# Engineering a nanobody against a T9SS type A sorting domain-containing protein

The target is a bacterial T9SS type A sorting domain-containing protein: MPGTDLDQIRIVPNPYHIRAQDLQYGRDAASANRITFFNLPPKCTIKIFTERGDLVKTIEHTDNSGDESWNSLTDARQTIVSGLYIAYFETPEGESVYKKFIVIR

The starting nanobody, numbered sequentially along its chain, is: QVQLQESGGGLVQAGGSLRLSCKASGITSSINMYTWYRQAPGKERELVALITSTGYTSTVDSVKGRFTISRDNVQNTVYLEMNNLKPEDTAVYYCNAKDFSRDLEYWGQGTQVTVSS

Predicted starting complex, target first:
């Protein structure tokens, strides 16, 4: 069910653990260990930043569901490193919120 | 302790330009993102543009190509350059600053922009 309150967005798992075998083989992101965003509005843009503010991924959520997932690869298809990350959510109506999550490599 | 002071608003004819400023003072930690929001009467506050401490910028589609966000780290000031203004840009514009590591968010009091047709 899509959500209507951006404060209810959840990121699971948190912390997110990158498995050693995923790093060793570096592939098959579609079936691999994923980060899932729950309670999303029907449409939104998800921007993933490092703590410093570098954009690593943009996800366009347009399927009217409340869920979206990400394989932890950057827009350049590189594996993210350990650290604090910011998921920034923007709706077409101009609402926004951010949520923090931790990545452990 | 962080305080944000907006300036540069005013009344302008359609097609005109304004530059908004947001002066940040009292900074005791790193600000990771500055954001401009706007709120027209009877409407929800909406995102306009953002800039991160590493220089990433973004503007919403409705103002893309017309508005540019920038910053001056020496003066701790963020700018919103607004060109080709339209009556629908009429709103109170708010500066917002986020400290991601401390989970803190700061707001200015806003500056009025009125675009006459």
């Amino acid at each position: 069910m899509p959500g209507t309150d951006l404060d209810q967005i959840r990121i699971v798992p948190n912390p997110y653990h990158i498995r050693a075998q995923d790093l060793q083989y570096g592939r098959d992101a579609a079936s691999a260990n994923r980060i899932t965003f729950f309670n999303l509005p029907p449409k939104c843009t998800i921007k993933i930043f490092t703590e410093r503010g570098d954009l690593v991924k943009t996800i366009e959520h347009t399927d009217n569901s409340g869920d979206e997932s990400w394989n932890s690869l950057t827009d350049a298809r590189q594996t993210i490193v350990s650290g604090l990350y910011i998921a920034y959510f923007e709706t077409p109506e101009g609402e926004s919120v951010y949520k923090k999550f931790i990545v452990i490599r | 302790q962080v305080q944000l002071q907006e300036s540069g608003g005013g009344l302008v004819q359609a097609g005109g330009s304004l530059r908004l400023s947001c002066k940040a003072s009292g900074i005791t930690s790193s600000i990771n993102m500055y954001t401009w929001y706007r709120q027209a009467p009877g409407k929800e506050r909406e995102l306009v543009a953002l800039i991160t401490s590493t220089g990433y910028t973004s503007t919403v589609d409705s103002v893309k190509g017309r508005f540019t966000i920038s910053r001056d780290n020496v003066q701790n000031t963020v700018y919103l350059e607004m060109n080709n203004l339209k009556p629908e840009d009429t709103a109170v514009y708010y500066c917002n600053a986020k400290d991601f590591s401390r989970d803190l968010e700061y707001w200015g009091q806003g500056t009025q922009v009125t675009v006459s047709s």

All structures here, and all verdicts on whether a swap strengthens, weakens or maintains binding, are computed rather than measured.

## CDR2 and the target's E51–L55 loop

The first mutant combines T54L in CDR2 with D99Y in CDR3, and the predicted effect is strongly negative. In the starting design, our initial reference, binder T54 rests against target R52, G53 and D54, hydrogen bonding to the backbone of G53 and D54 and to the D54 side chain. Binder D99 only grazes target Y98. The mutant cannot be placed reliably on the target. Leucine lacks threonine's hydroxyl, which is a plausible cause, although D99Y may contribute.

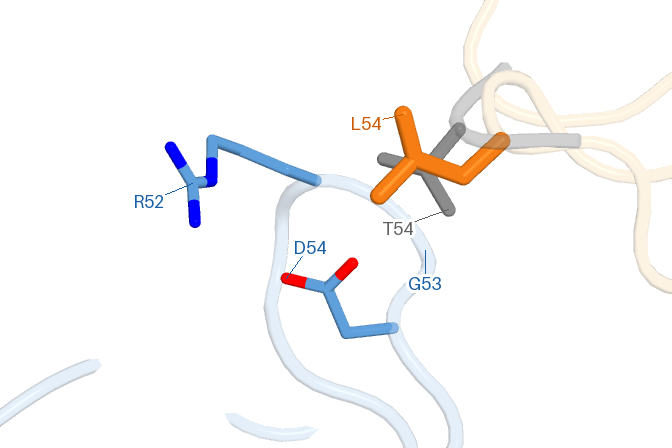
T54L beside target R52, G53 and D54, with the old side chain in gray, the new one in orange and target residues in blue. Here and below, any dashes link polar atoms that lie close in one sampled model; the discussion ignores those that don't recur across predictions.

Pairing L50W with S53Y, both in CDR2, is expected to reduce affinity sharply. In the reference, binder L50 lies against target Y88, and binder S53 hydrogen bonds to the backbone of target R52. Both swaps introduce large rings, and no dependable model of the complex emerges. Crowding is a reasonable inference, but this pair alone cannot show where it arises.

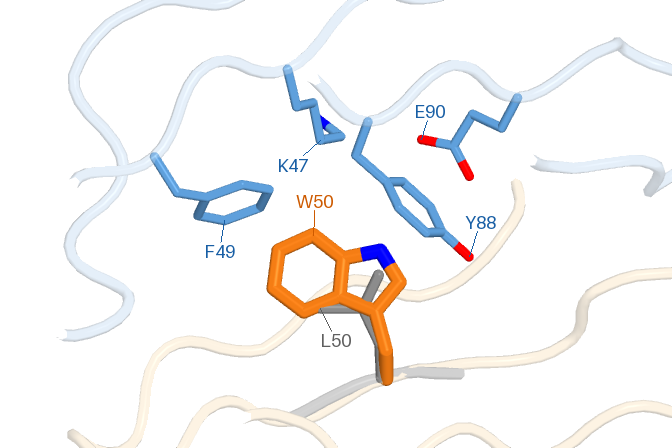
L50W among target K47, F49, Y88 and E90.

## CDR3 and CDR1 around target Y98 and K100

The CDR3 swap D103S is predicted to be tolerated, with binding about unchanged. The aspartate hydrogen bonds to target Y98, whereas the serine bonds to target K100. One polar contact appears to substitute for another, so the negative charge seems dispensable in this setting. The reference keeps D103.

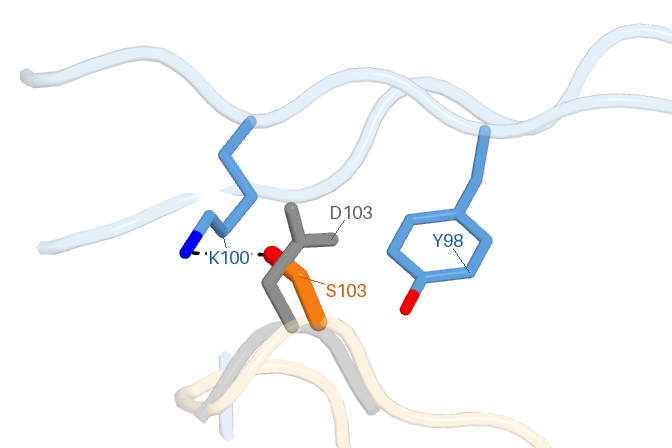
D103S near target Y98 and K100.

For S101T, also in CDR3, the predicted effect is neutral. Serine makes only glancing contact with target E51 and K100. Threonine hydrogen bonds to E51 and, through its backbone, to K100. Such bonds must compete with bonds to water, which may be why they bring no evident benefit. The swap is not carried forward.

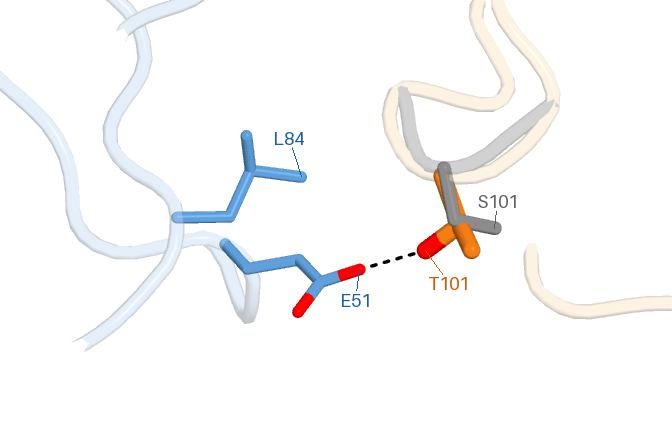
S101T with target E51 and L84.

In CDR1, T35N is predicted to improve binding. Threonine scarcely reaches target Y88, while asparagine, whose amide extends farther from the backbone, lies against target Y98 and hydrogen bonds to it. Its neighbours adjust too. Binder M33 moves from target F49 and Y88 to I86 and Y98, binder N32 gains contact with target I86, and binder Y37 loses its hydrogen bond to target S96. The benefit probably reflects both the new bond and this repacking. The T35N mutant becomes the reference.

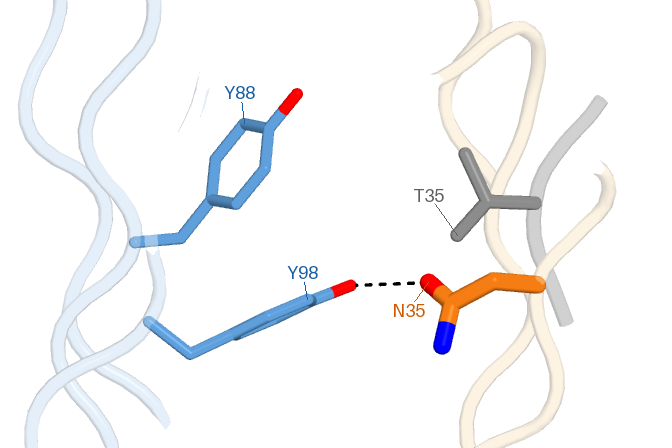
T35N beside target Y88 and Y98.

Enlarging a CDR3 ring with F100W gives a predicted loss. Phenylalanine sits against target I86 and Y98, with its backbone hydrogen bonded to target K100. Tryptophan keeps these contacts and also reaches target F49, E51 and G53, but the nanobody shifts. Binder M33 returns to target F49 and Y88, binder N32 leaves target I86, and binder Y37 regains its bond to target S96. The larger ring thus seems to gain its contacts at the expense of the CDR1 arrangement that came with T35N. F100 stays.

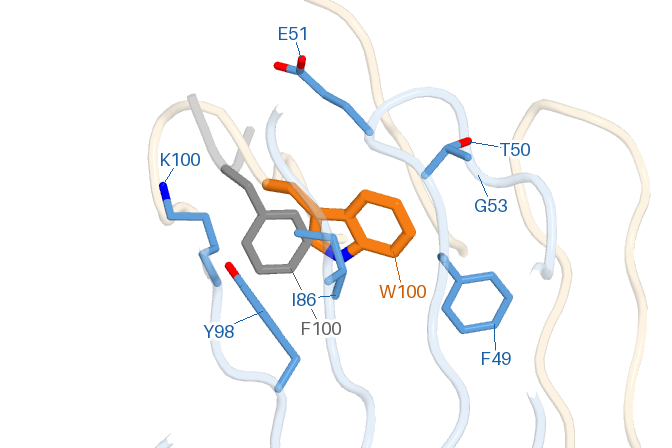
F100W among target F49, T50, E51, G53, I86, Y98 and K100.

## CDR2 over target F49 and Y88

The CDR2 swap L50G is predicted to be severely damaging. Leucine supplies a nonpolar surface for the ring of target Y88, and with glycine the nanobody has no well-defined position on the target. Removing the side chain probably leaves a cavity, and glycine's flexibility may also loosen the start of CDR2.

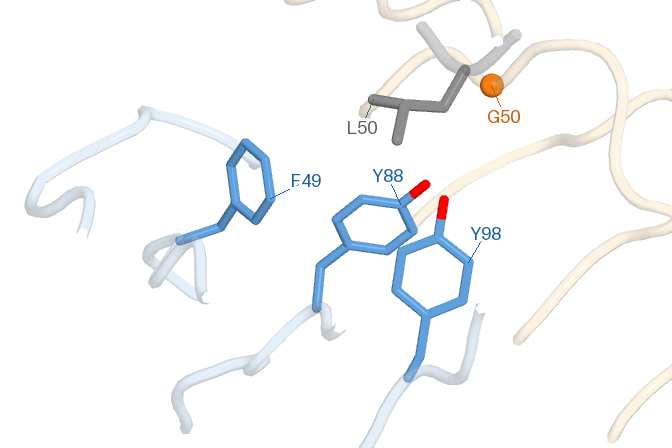
L50G near target F49, Y88 and Y98.

A mutant with the adjacent CDR2 swaps T52W and S53W shows a large predicted loss. In the reference, binder T52 fits against target F49 and G53 and hydrogen bonds to the G53 backbone, while binder S53 bonds to the backbone of target R52. The mutant's binding geometry is uncertain. A target glycine allows close approach, and tryptophans may be too bulky to sit there, though neither swap can be blamed separately.

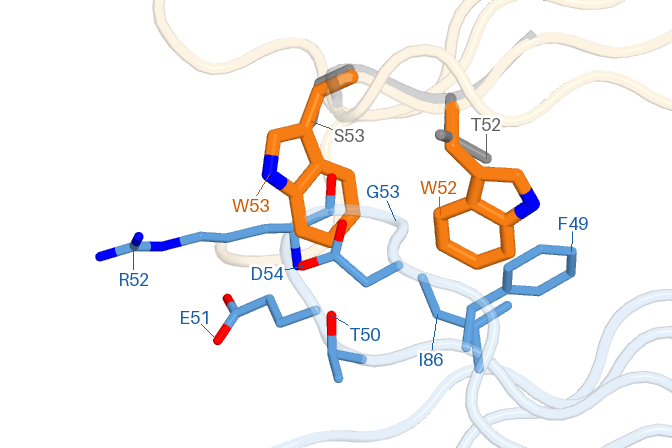
T52W and S53W laid onto the reference pose, with target F49, T50, E51, R52, G53, D54 and I86.

Together, S53Y and S58Y in CDR2 are expected to enhance affinity. At binder position 53, a hydrogen bond to the backbone of target R52 gives way to packing against that residue. At position 58, serine's hydrogen bond to target K47 is replaced by a ring that contacts target K47, Y88 and E90 and hydrogen bonds to E90. Tyrosine suits such surroundings because its ring can cover the carbon stems of charged side chains while its hydroxyl meets their polar ends.

Elsewhere, binder T54 loses its bond to the backbone of target D54, and binder D61 no longer lies close to the like-charged target E90, which may relieve repulsion. The two swaps share the credit, and both join T35N in the new reference.

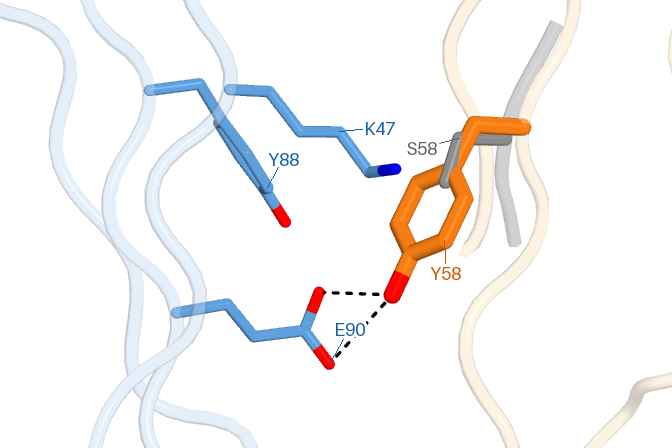
S58Y with target K47, Y88 and E90.

## Contacts along the target's strands

Reverting CDR1 and CDR2 positions with N35T and Y58S is predicted to impair binding greatly. Binder position 35 gives up its packing and hydrogen bond with target Y98 for a faint contact with Y88. Position 58 trades its broad aromatic contact for a hydrogen bond to target K47, and binder N32, M33 and Y37 resume their starting contacts. This mutant is simply the starting design plus S53Y, so Y53 alone appears unable to sustain the predicted gains.

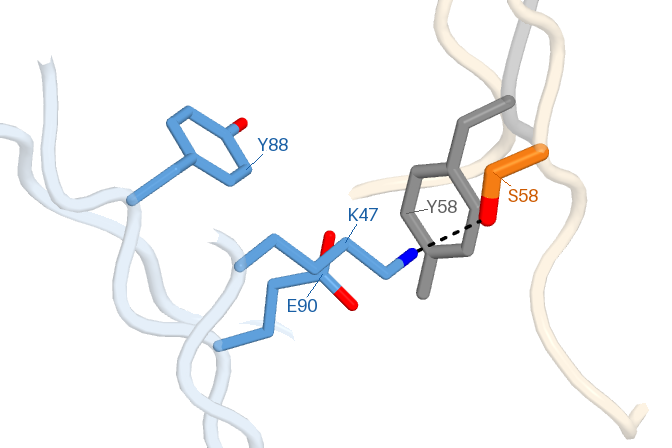
Y58S beside target K47, Y88 and E90.

When Y58S is paired with K98G in CDR3, the predicted effect is negative. The serine now only brushes target K47, leaving the tyrosine's contacts with Y88 and E90 unreplaced. Binder K98 had lain against target Y98, whereas glycine makes no lasting contact. Either loss could matter. The penalty is smaller than in the preceding mutant, which is consistent with a benefit from retaining N35.

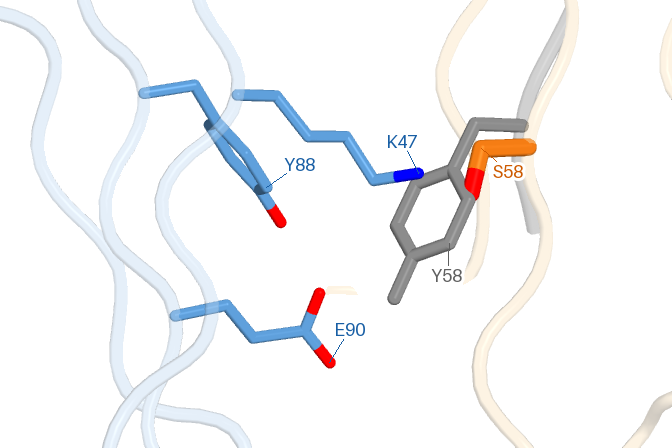
Y58S, from the mutant that also carries K98G, with target K47, Y88 and E90.

## Charge and shape in CDR2 and CDR3

The combination of T54D in CDR2 and D103F in CDR3 is expected to reduce affinity substantially. In the current reference, binder T54 hydrogen bonds with the backbone of target R52 and G53 and with the side chain of target D54, while binder D103 forms a salt bridge with target K100. No trustworthy complex is obtained for the mutant. An aspartate beside target D54 would likely be repelled, and phenylalanine cannot form the salt bridge, but the two effects are not separated.

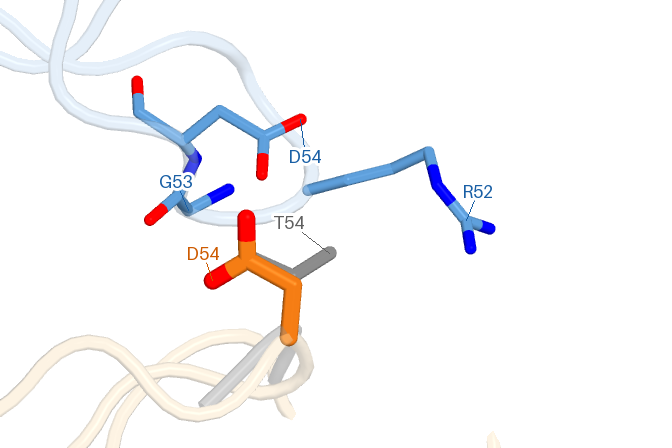
T54D superimposed on the reference pose, beside target R52, G53 and D54.

L50I, in CDR2, leaves predicted binding essentially unchanged. Isoleucine meets target Y88 just as leucine does. Set beside the glycine result, this suggests that the position needs nonpolar bulk but accepts either branching pattern. The reference retains leucine.

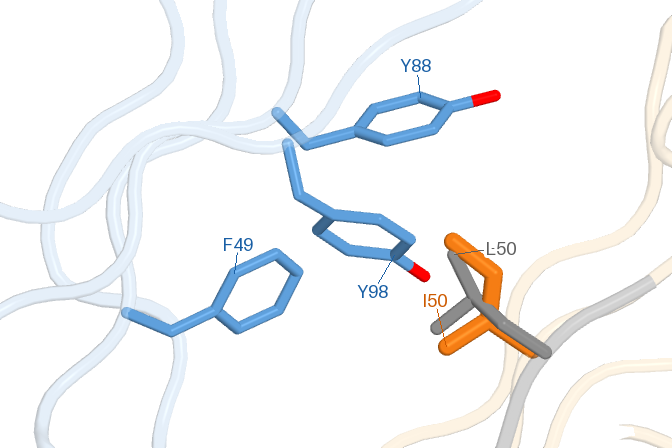
L50I near target F49, Y88 and Y98.

Making Y53R and Y56F together in CDR2 brings a steep predicted loss. In the reference, binder Y53 leans on target R52, and binder Y56 covers target F49 and L55 while hydrogen bonding to target K47. The mutant's placement is too uncertain to assign contacts. Arginine would bring positive charge next to target R52, and phenylalanine lacks a hydroxyl for K47, so either or both may be responsible.

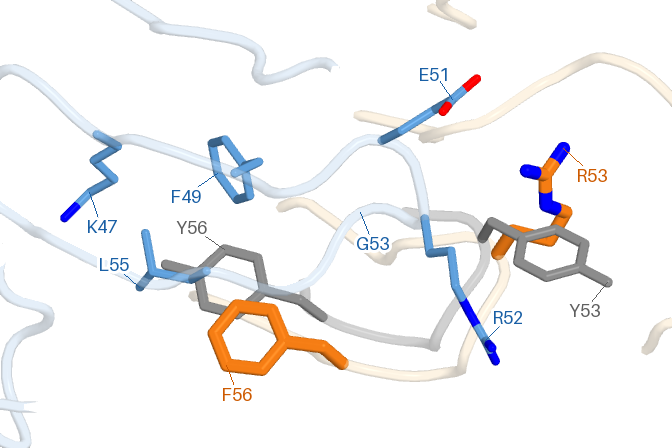
Y56F and Y53R with target K47, F49, E51, R52, G53 and L55.

The CDR3 swap S101R is predicted to be tolerated, without a clear gain. Serine hardly engages target E51, L84 or K100, whereas arginine forms a salt bridge with E51. The cost of ordering a long side chain and stripping away its water may offset the attraction. As with S101T, a new polar contact here makes little difference, and S101 is kept.

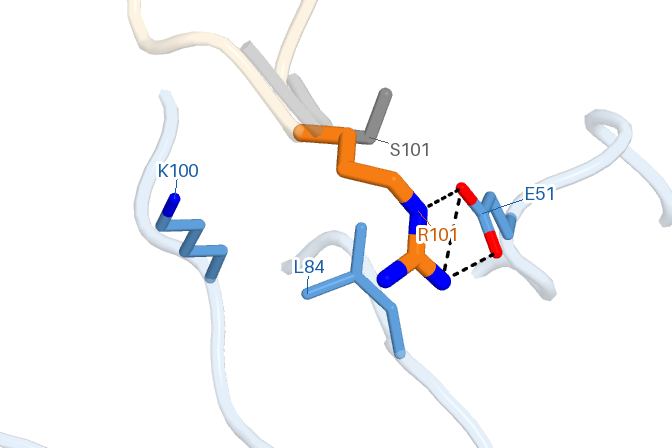
S101R near target E51, L84 and K100.

With Y56H in CDR2 and D103G in CDR3, the predicted effect is markedly negative. The model settles on no convincing arrangement of the two proteins. Histidine is shorter and more polar than tyrosine, so it may fail to span target F49, L55 and K47. Glycine cannot keep the salt bridge to target K100 and may loosen CDR3. The earlier tolerance of D103S points tentatively to position 56, but that was a different swap in a different reference.

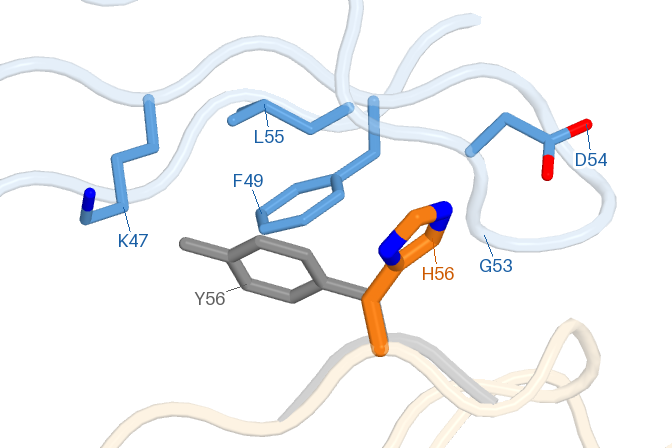
Y56H laid onto the reference pose, with target K47, F49, G53, D54 and L55.

## What the target asks of a binder

The best design carries T35N, S53Y and S58Y, and is predicted to bind far better than the starting nanobody: QVQLQESGGGLVQAGGSLRLSCKASGITSSINMYNWYRQAPGKERELVALITYTGYTYTVDSVKGRFTISRDNVQNTVYLEMNNLKPEDTAVYYCNAKDFSRDLEYWGQGTQVTVSS

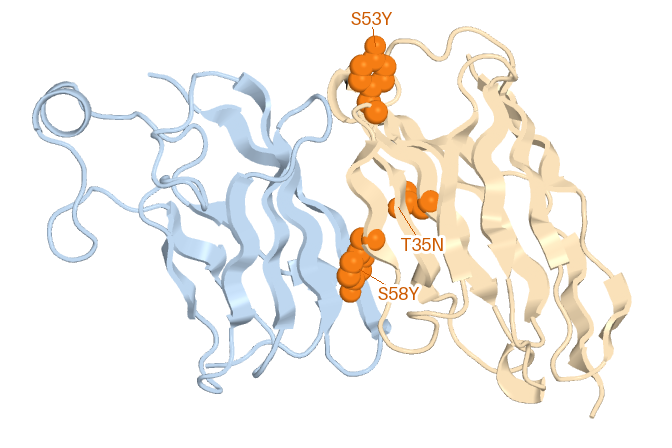
The final complex, with the target in pale blue, the binder in pale orange and the side chains that differ from the start as orange spheres.

The predictions favor a binder that covers the nonpolar side chains of the target's strands and hydrogen bonds to the polar groups among them. Around target I86 and Y98, this means asparagine at binder position 35, supported by N32, M33, K98 and phenylalanine at 100. Target Y88 is best met by a medium-sized aliphatic residue at binder position 50, either leucine or isoleucine. Binder tyrosines at 56 and 58 combine packing with hydrogen bonds to target K47 and E90. Against the target's E51–L55 loop, the favored design keeps small threonines at 52 and 54, with Y53 resting on target R52.

The predictions argue against glycine at binder position 50 and tryptophan at 100. Evidence from paired swaps, which is less specific, also discourages bulky residues at 50, 52 and 54, replacing Y56, and placing like charges beside target R52 or D54. Binder positions 101 and 103 accept the polar swaps tried singly, but their new contacts bring no predicted gain.